The surface this nanobody covers is formed by two helical stretches, one near each end of the target's chain, where charged side chains lie among small, nonpolar ones. The target is N-(5'-phosphoribosyl)anthranilate isomerase from Alphaproteobacteria, an enzyme of tryptophan biosynthesis. All the structures and outcomes described here are computed, and none has been measured in an experiment.

Target sequence: MRVRVKICCIRSREEASMAVAAGADALGLVGPMPSGPGTIAVAEAAAIAASIPPPVAAVFLSAATELPVLEAQLARVRPAAVQLVATCTPSLRAALKRTFPGLRIIQVLHVTGPESLDEAEKACRNSDALLLDSGRPGEDPPRLGGTGEPHDWRIARRIRDRVSLPVFLAGGLRPENVAAAIAAVRPFAVDVCSGVRRDGGLDRHRLCAFLAAAGDAPPA

Starting nanobody sequence: QVQLQESGGGLVQAGGSLRLSCAASGSISNIKAMDWDRQAPGKQRELVATIFRNGGTFYADSVKGRFTISRDNAKNTVYLQMNSLKPEDTAVYYCNALAFLRGGRFKDYWGQGTQVTVSS

A model of the two together, with the target as the first chain:
């Protein structure tokens, strides 16, 4: 089955248009948060989301953990899905679904080690998908001896095998490694931000290369 | 190996139109996208329009609604129809083809460039 591709950190209608034209399945719109690439104001995320055609999913990323804040953001953006960047309780996710019955919820799980398997099972409750961030945030990848490479993907594969929800694989993906990541993890989808950017902007060549490499990976 | 041959540049008055062509030859079955880029004097090269193998098209905001990229698969040629030209469209226009090689590798090929000059 074809692996889906989410292009994250979309910061303008122009970038959204390029990603859609290239064949992305979902676009990530990063709301306000203390750090991270590609953050945009809620009003701008709403404008971009409205410009995305129906077959392509607008995914709003939020770091908020308070229900009233999330509800205000989601009422404004009206995305197809919310990607919850912070760990959230199943009751919070259930409350979001009650307020927005058509909303899909992607819960982020940072993969740190074997304990992430138990965390994945909790993260599945009242979620529609998991997004596994298998990169090592805050560390220097070149010195880490295989981190962000096959070792990190082994745990992601175990999570994918354990849970029944669709799994998005994220963290350090780029055209040069995404086929290997798909082979190792067999995810429902892959997610990329910096791997398709150059000089801070979405790069058409890297974007096209990423989509082609993901599409050429052997099917599951 | 891909070769690109550009044509159609020239001098035109503001408000006028030009049509650029870029014919691709060689190992063209691996081409996944073709672009037009431009570089004005003293500026960096910028993307103008892209046509992807899937038929999707992208336009920079500065040309959206005025320029149209299209492809003739029988001739392996990509066109840029430029309407309502403005002096700020003056630049050297370059054709680019992004080709995929085996093993997930890729290479892009560039044409020699063609001058477009829009006089007021």
């Amino acid at each position: 089955m074809r692996v889906r591709v989410k292009i994250c950190c979309i910061r303008s209608r122009e970038e959204a248009s390029m990603a859609v034209a290239a064949g992305a399945d979902a676009l990530g719109l990063v709301g306000p948060m203390p750090s991270g690439p590609g953050t945009i104001a809620v009003a701008e995320a709403a404008a971009i989301a409205a410009s995305i055609p129906p077959p392509v999913a607008a995914v709003f990323l939020s770091a908020a953990t308070e229900l009233p804040v999330l509800e205000a953001q989601l009422a404004r953006v009206r995305p197809a899905a919310v990607q919850l960047v912070a760990t959230c309780t199943p009751s919070l996710r259930a409350a979001l679904k009650r307020t927005f019955p058509g909303l899909r919820i992607i819960q982020v799980l940072h993969v740190t080690g074997p304990e992430s398997l138990d965390e994945a099972e909790k993260a599945c409750r009242n979620s529609d998908a998991l997004l596994l961030d298998s990169g090592r945030p805050g560390e220097d990848p070149p010195r880490l001896g295989g981190t962000g490479e096959p070792h990190d993907w082994r745990i992601a594969r175990r999570i994918r095998d354990r849970v029944s929800l669709p799994v998005f694989l994220a963290g350090g993906l780029r055209p040069e490694n995404v086929a290997a990541a798909i082979a190792a993890v067999r995810p429902f989808a892959v997610d990329v931000c910096s791997g398709v950017r150059r000089d801070g902007g979405l790069d058409r060549h890297r974007l096209c290369a990423f989509l082609a490499a993901a599409g050429d990976a052997p099917p599951a | 190996q891909v070769q690109l041959q550009e044509s159609g540049g020239g001098l035109v008055q503001a408000g006028g139109s030009l049509r650029l062509s870029c014919a691709a030859s060689g190992s063209i079955s691996n081409i996944k996208a073709m672009d037009w880029d431009r570089q004005a004097p003293g500026k960096q090269r910028e993307l103008v329009a892209t046509i992807f193998r899937n038929g999707g098209t992208f336009y920079a905001d500065s040309v959206k609604g005025r320029f149209t990229i299209s492809r003739d698969n029988a001739k392996n040629t990509v066109y840029l129809q430029m309407n309502s030209l403005k002096p700020e469209d003056t630049a050297v226009y370059y054709c680019n083809a992004l080709a995929f090689l085996r093993g997930g590798r890729f290479k892009d090929y560039w044409g020699q460039g063609t001058q477009v000059t829009v006089s007021s």

Residues are numbered sequentially along each chain, without an antibody numbering scheme. On the target, the first stretch presents Glu14, Ser17, Met18, Ala21 and Ala22, and the second presents Arg204, His205, Cys208, Ala209 and Ala212. The nanobody meets the first mainly with its CDR2 loop, and the second with CDR1, CDR3 and nearby framework residues. Every mutation is in the nanobody, and each variant is built on and compared with the reference, meaning the best design so far.

What happens when the starting design receives D35K in CDR1 and F100W in CDR3? The variant is strongly disfavored by the calculation. In the reference, the binder's Asp35 forms a salt bridge with the target's Arg204 and a hydrogen bond to His205, while the binder's Phe100 rests on Ala212. The variant cannot be placed reliably, so its contacts are unknown. Lysine would bring a positive charge up to an arginine, and tryptophan needs more room than phenylalanine, so either could be responsible.

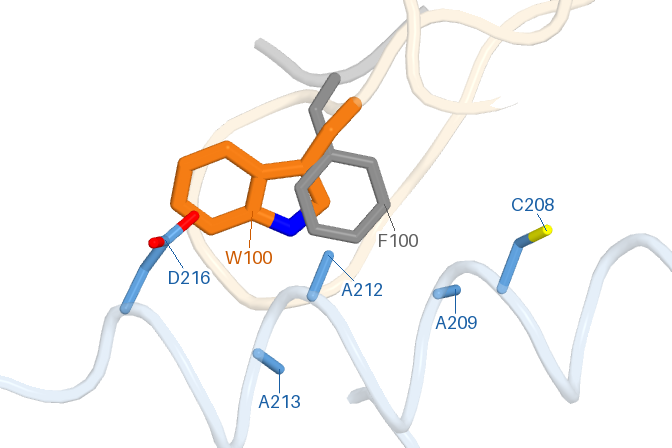
F100W near the target's Cys208, Ala209 and Ala212, with the old side chain gray, the new one orange and target residues blue. Dashes in these pictures mark polar contacts in a single prediction; only those that persist from model to model count as bonds in the text.

How does the design respond to A33F in CDR1, together with L98F and L101Y in CDR3? It is predicted to bind better. The binder's Ala33 only grazed the target's Cys208, whereas Phe33 lies against Arg204, His205 and Cys208. Leu98 touched His205 and Cys208, and Phe98 keeps His205. Position 101 has no lasting contact before or after.

Elsewhere, the binder's Asp35 and Asn96 lose their hydrogen bonds to His205 and Asp37 loses its salt bridge with Arg204, while Asp108 gains a hydrogen bond to His205 and Phe52 reaches Arg204. A broad ring filling space that alanine left empty is a plausible source of the gain, although no mutation is tested alone. All three enter the new reference.

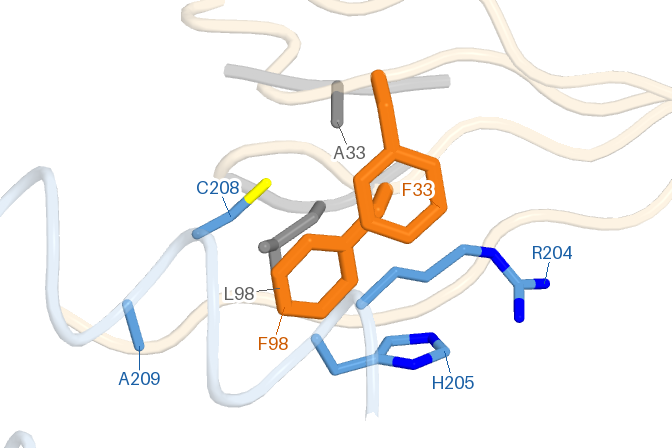
A33F and L98F beside the target's Arg204, His205, Cys208 and Ala209.

What comes of F33V in CDR1 with T57V and F58Y in CDR2? This combination is far inferior by the score. Val33 keeps the target's Cys208 but no longer reaches Arg204 or His205. Val57 skims Ala21 just as threonine did. Tyr58 retains the old ring's contacts with Glu14, Ser17 and Met18 and adds a hydrogen bond to Glu14.

The binder's Asp35 and Asp37 recover their lost polar contacts, but Phe52 slips away from Arg204 and Cys208. The smaller side chain at position 33 is the likeliest culprit, and the added polar contacts do not rescue the variant.

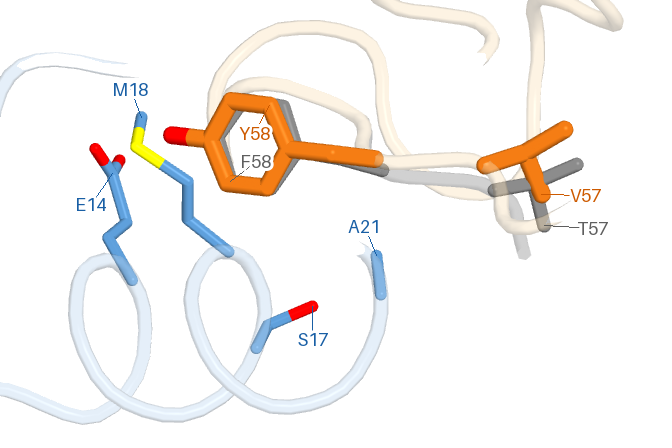
F58Y and T57V beside the target's Glu14, Ser17, Met18 and Ala21.

Suppose two CDR2 rings become leucines, through F52L and F58L? The pair is predicted to diminish binding sharply. In the reference, the binder's Phe52 spans both helices, touching Ala21, Ala22, Arg204 and Cys208, and Phe58 covers Glu14, Ser17 and Met18. The calculation finds no dependable arrangement for the variant. Leucine is hydrophobic too, but it is shorter and lacks a flat face, so it may cover this surface less well.

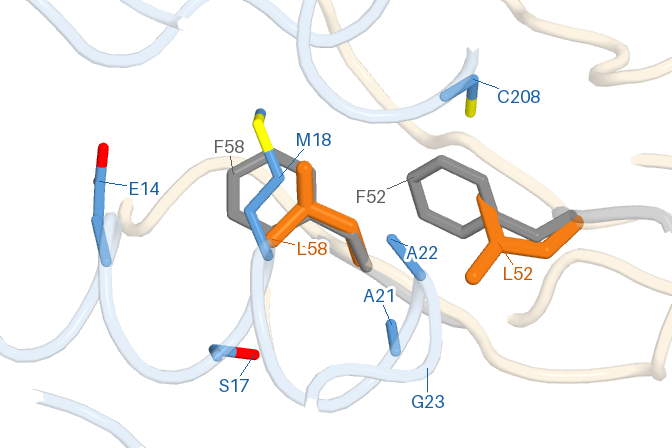
F52L and F58L laid onto the earlier design's pose, near the target's Glu14, Ser17, Met18, Ala21, Ala22 and Cys208.

Where do T57L in CDR2 and D108V in CDR3 take the design? The calculation favors this variant. Leu57 brushes the target's Ser17 as well as Ala21, which threonine already grazed. Val108 stays against His205 but cannot make the hydrogen bond that aspartate did.

Around them, the binder's Asp37 regains its salt bridge with Arg204, Lys32 settles on Cys208, and Phe52 trades Arg204 and Cys208 for Met18. Asp35 lies less snugly against Arg204 but keeps its salt bridge. A nonpolar neighbor may suit His205 well enough without a hydrogen bond, though the two mutations cannot be judged separately. Both are carried forward.

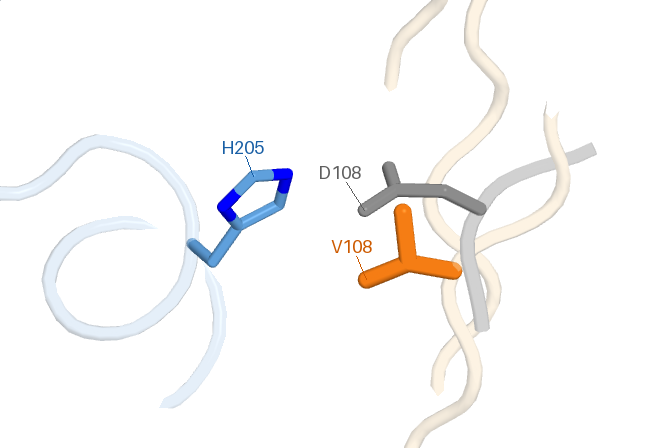
D108V beside the target's His205.

What is the effect of D35W in CDR1, N54V in CDR2 and V108L in CDR3? The resulting nanobody is predicted to bind much worse. It has no trustworthy modelled complex, so only the old contacts can guide us. Tryptophan cannot replace the salt bridge from the binder's Asp35 to Arg204, and a valine side chain cannot reproduce the hydrogen bond from Asn54 to the backbone of the target's Ala21. Leucine also adds bulk where Val108 meets His205. Any of these could contribute.

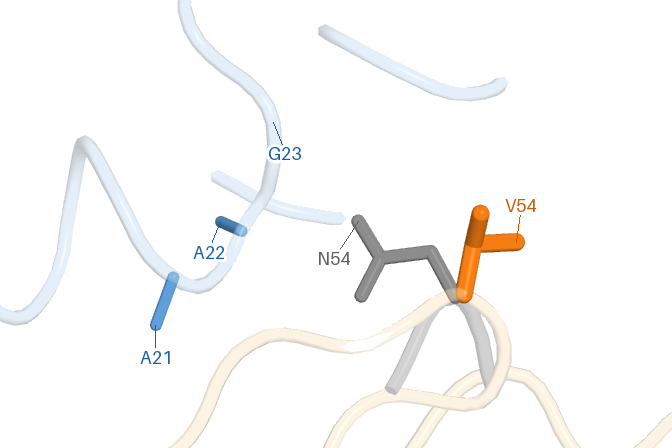
N54V laid onto the earlier design's pose, near the target's Ala21, Ala22 and Gly23.

And if the mutations are K32D in CDR1 and F106L in CDR3? The variant comes out far inferior by the score. The binder's Lys32 lay against the target's Cys208, which the shorter Asp32 hardly reaches. Phe106 had only a glancing contact with Ala209, and Leu106 has no persistent partner.

The binder's Phe98 also leaves Cys208, Phe52 leaves Met18, and Phe100 shifts from Ala212 to Cys208. Since position 106 touched so little, suspicion falls on the loss of lysine's long carbon chain or on the reversal of its charge.

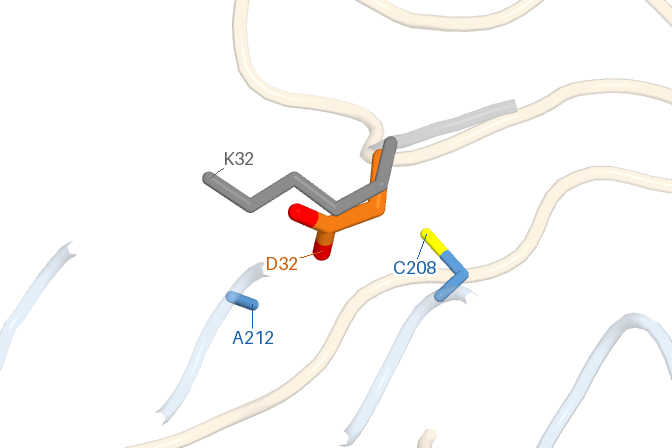
K32D near the target's Cys208 and Ala212.

How do F33L and D35E in CDR1 fare alongside F52L in CDR2? They are heavily disfavored by the calculation. The reference uses Phe33 to cover the target's Arg204, His205 and Cys208, Asp35 to pair with Arg204, and Phe52 to cover Met18, Ala21 and Ala22. The variant's position on the target is unresolved. Glutamate preserves the negative charge but carries it farther out. With two rings removed at the same time, we cannot tell whether that extra length is tolerated.

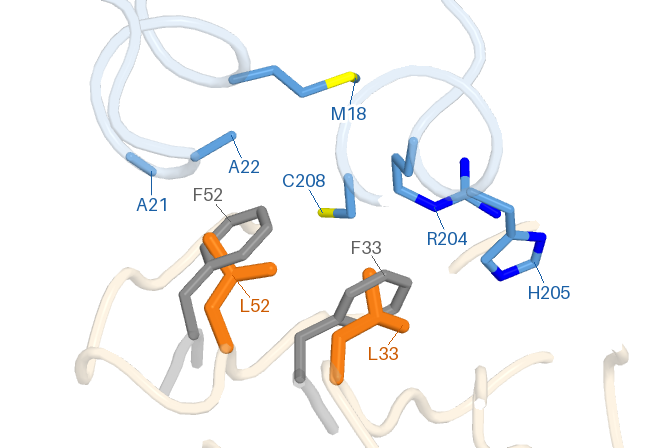
F52L and F33L near the target's Met18, Ala21, Ala22, Arg204, His205 and Cys208.

What does D35K do on its own? This single mutation is predicted to diminish binding greatly. The binder's Asp35 was paired with the target's Arg204, and with lysine there the calculation no longer settles on a credible complex. The natural inference is that an attraction has become a repulsion between positive charges. This could also account for the earlier result with D35K and F100W, leaving the effect of that tryptophan unknown.

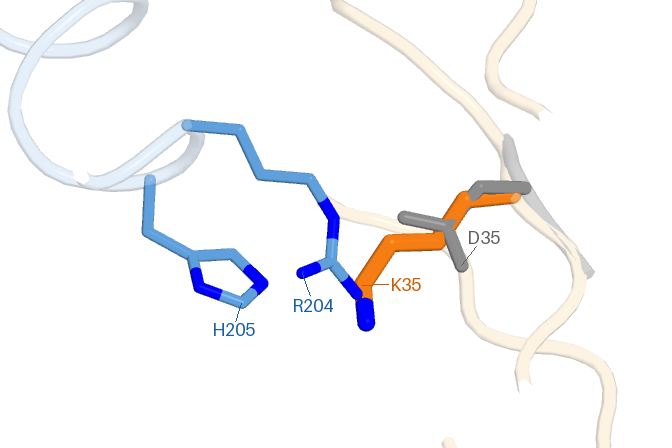
D35K laid onto the earlier design's pose, near the target's Arg204 and His205.

What follows from pairing F52L with L57G, both in CDR2? Predicted binding is much worse. In the reference, Phe52 sits on the target's Met18, Ala21 and Ala22, and Leu57 lightly touches Ser17 and Ala21. No convincing placement emerges for the variant. Glycine removes a side chain and may loosen the loop, but F52L has now appeared in several poorly scoring combinations, which suggests that this ring matters.

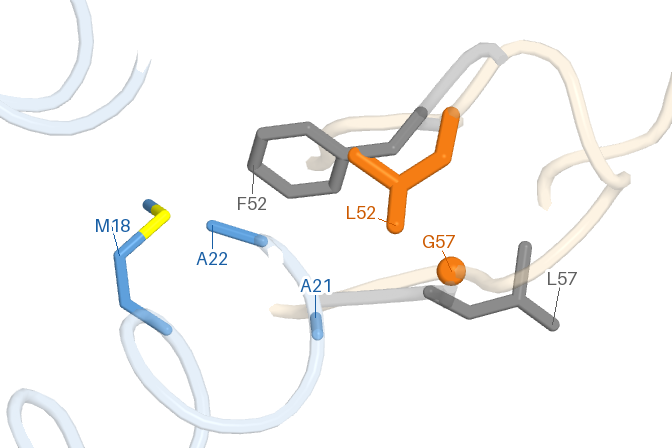
F52L and L57G laid onto the earlier design's pose, near the target's Met18, Ala21 and Ala22.

How does F52L do in the company of F33Y in CDR1 and F58Y in CDR2? The calculation disfavors this set by a wide margin, and the modelled complex is too uncertain to read. Tyrosine retains the rings with which the binder covers Arg204, His205 and Cys208 from position 33, and Glu14, Ser17 and Met18 from position 58. Each new hydroxyl needs space and a partner, however. The lost ring over Met18, Ala21 and Ala22 is again a suspect, but the tyrosines may share the blame.

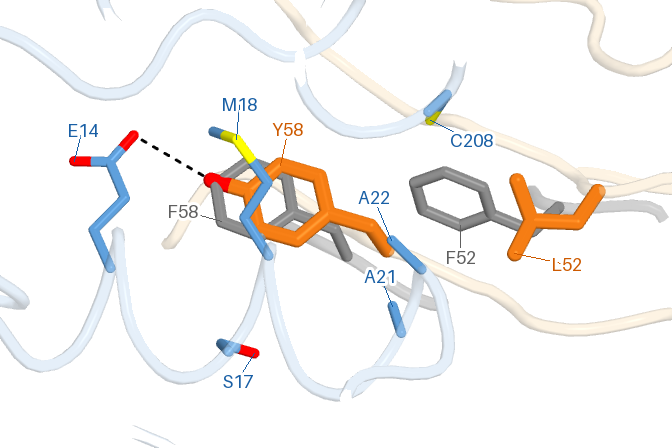
F58Y and F52L near the target's Glu14, Ser17, Met18, Ala21, Ala22 and Cys208.

What about F33Y in CDR1 with F100L in CDR3? Here the design is far inferior by the score. Tyr33 keeps the contacts of Phe33 with the target's Arg204, His205 and Cys208, and adds a hydrogen bond to His205. Phe100 lay across Ala209, Ala212 and Ala213, whereas Leu100 makes no consistent contact. The binder's Phe52 also loses Met18. Uncovering the alanine patch probably costs more than the hydrogen bond returns, although the hydroxyl could carry a cost of its own.

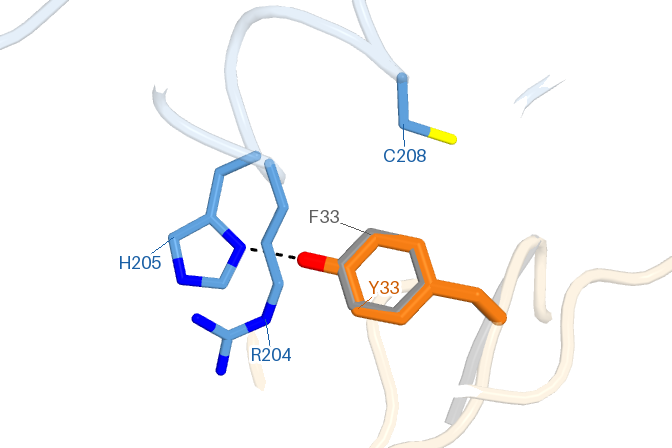
F33Y beside the target's Arg204, His205 and Cys208.

What happens with F100I alone, in CDR3? It is predicted to boost binding. Where the phenylalanine covered the target's Ala209, Ala212 and Ala213, Ile100 nestles against Cys208 and Ala209, and the binder's Asp35 lies more closely against Arg204. A ring is therefore not required here. Isoleucine has the same atoms as leucine but branches nearer the backbone, which may let it fit a spot that leucine missed in the previous variant. F100I joins the reference.

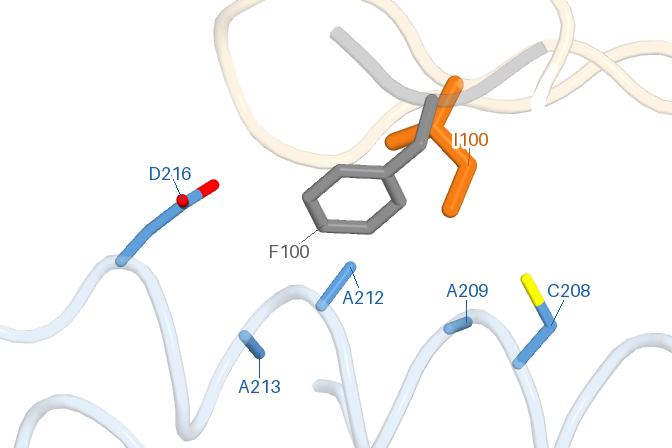
F100I near the target's Cys208, Ala209, Ala212 and Ala213.

What do R53K in CDR2 and F106T in CDR3 bring? The variant is superior by the score. Neither position holds a stable contact with the target before or after, so the contacts do not explain the gain. Lysine preserves a positive charge and threonine replaces a large hydrophobic ring, and any benefit may be indirect, perhaps through loop shape. Both mutations are kept.

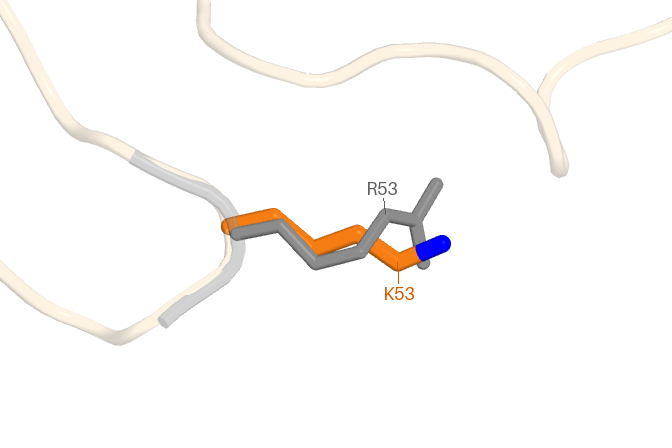
R53K, with no target residue close enough to be drawn.

How does the design take G56D in CDR2 with I100M in CDR3? It is predicted to bind far worse. In the reference, the binder's Gly56 just skims the target's Ala21 and Ile100 sits against Cys208 and Ala209. The variant yields no reliable model of the complex. Aspartate adds bulk and charge near a nonpolar residue and may strain a turn that suits glycine, while flexible methionine may hold its place less well than isoleucine. The two effects cannot be separated.

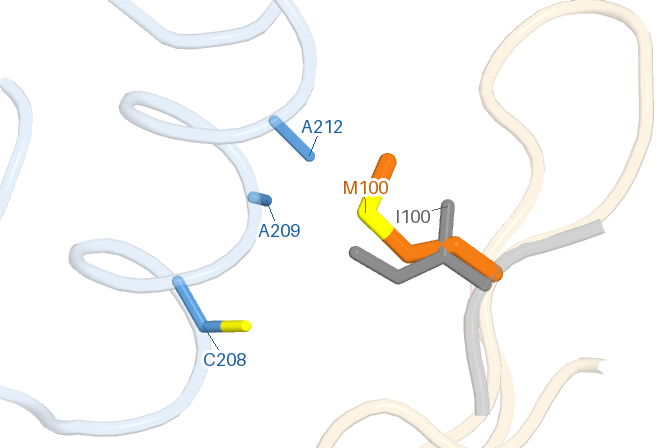
I100M near the target's Cys208, Ala209 and Ala212.

The best design overall is the reference reached with R53K and F106T. It carries A33F, R53K, T57L, L98F, F100I, L101Y, F106T and D108V, has a confidently modelled interface, and is predicted to bind far better than the starting nanobody.

Final nanobody sequence: QVQLQESGGGLVQAGGSLRLSCAASGSISNIKFMDWDRQAPGKQRELVATIFKNGGLFYADSVKGRFTISRDNAKNTVYLQMNSLKPEDTAVYYCNAFAIYRGGRTKVYWGQGTQVTVSS

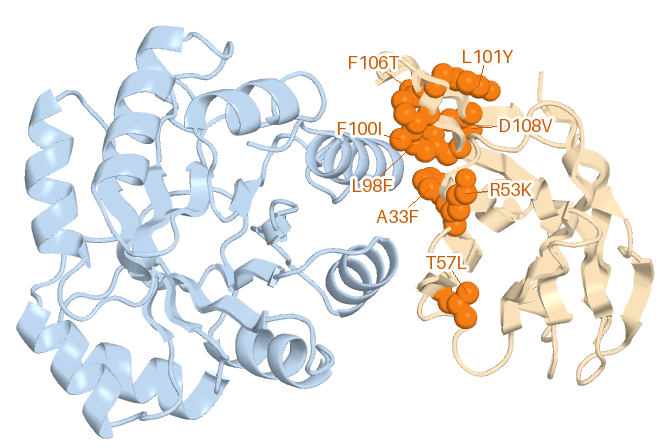
The whole final complex, with the target pale blue, the binder pale orange and the side chains that differ from the start as orange spheres.

The predictions favor a binder that answers the target's Arg204 with negative charge and covers both helices with well-fitted nonpolar side chains. The binder's Asp35 and framework Asp37 supply the charge, with Leu47 resting against the same arginine. Phe33, Phe98 and the long chain of Lys32 cover the area around His205 and Cys208, and a branched isoleucine at position 100 suits Cys208 and Ala209. On the other helix, the favored arrangement has Phe52 over Met18, Ala21 and Ala22, Phe58 over Glu14, Ser17 and Met18, and Asn54 hydrogen-bonded to the backbone of Ala21 and Ala22. The backbone of the binder's Asp61 also bonds to Glu14, despite their like charges.

The clearest thing to avoid is lysine at position 35, facing Arg204. With less certainty, because these mutations came in combinations, the predictions also argue against shrinking the rings at positions 33, 52 and 58, placing aspartate at 32 or 56, or giving up nonpolar coverage in exchange for an extra hydrogen bond.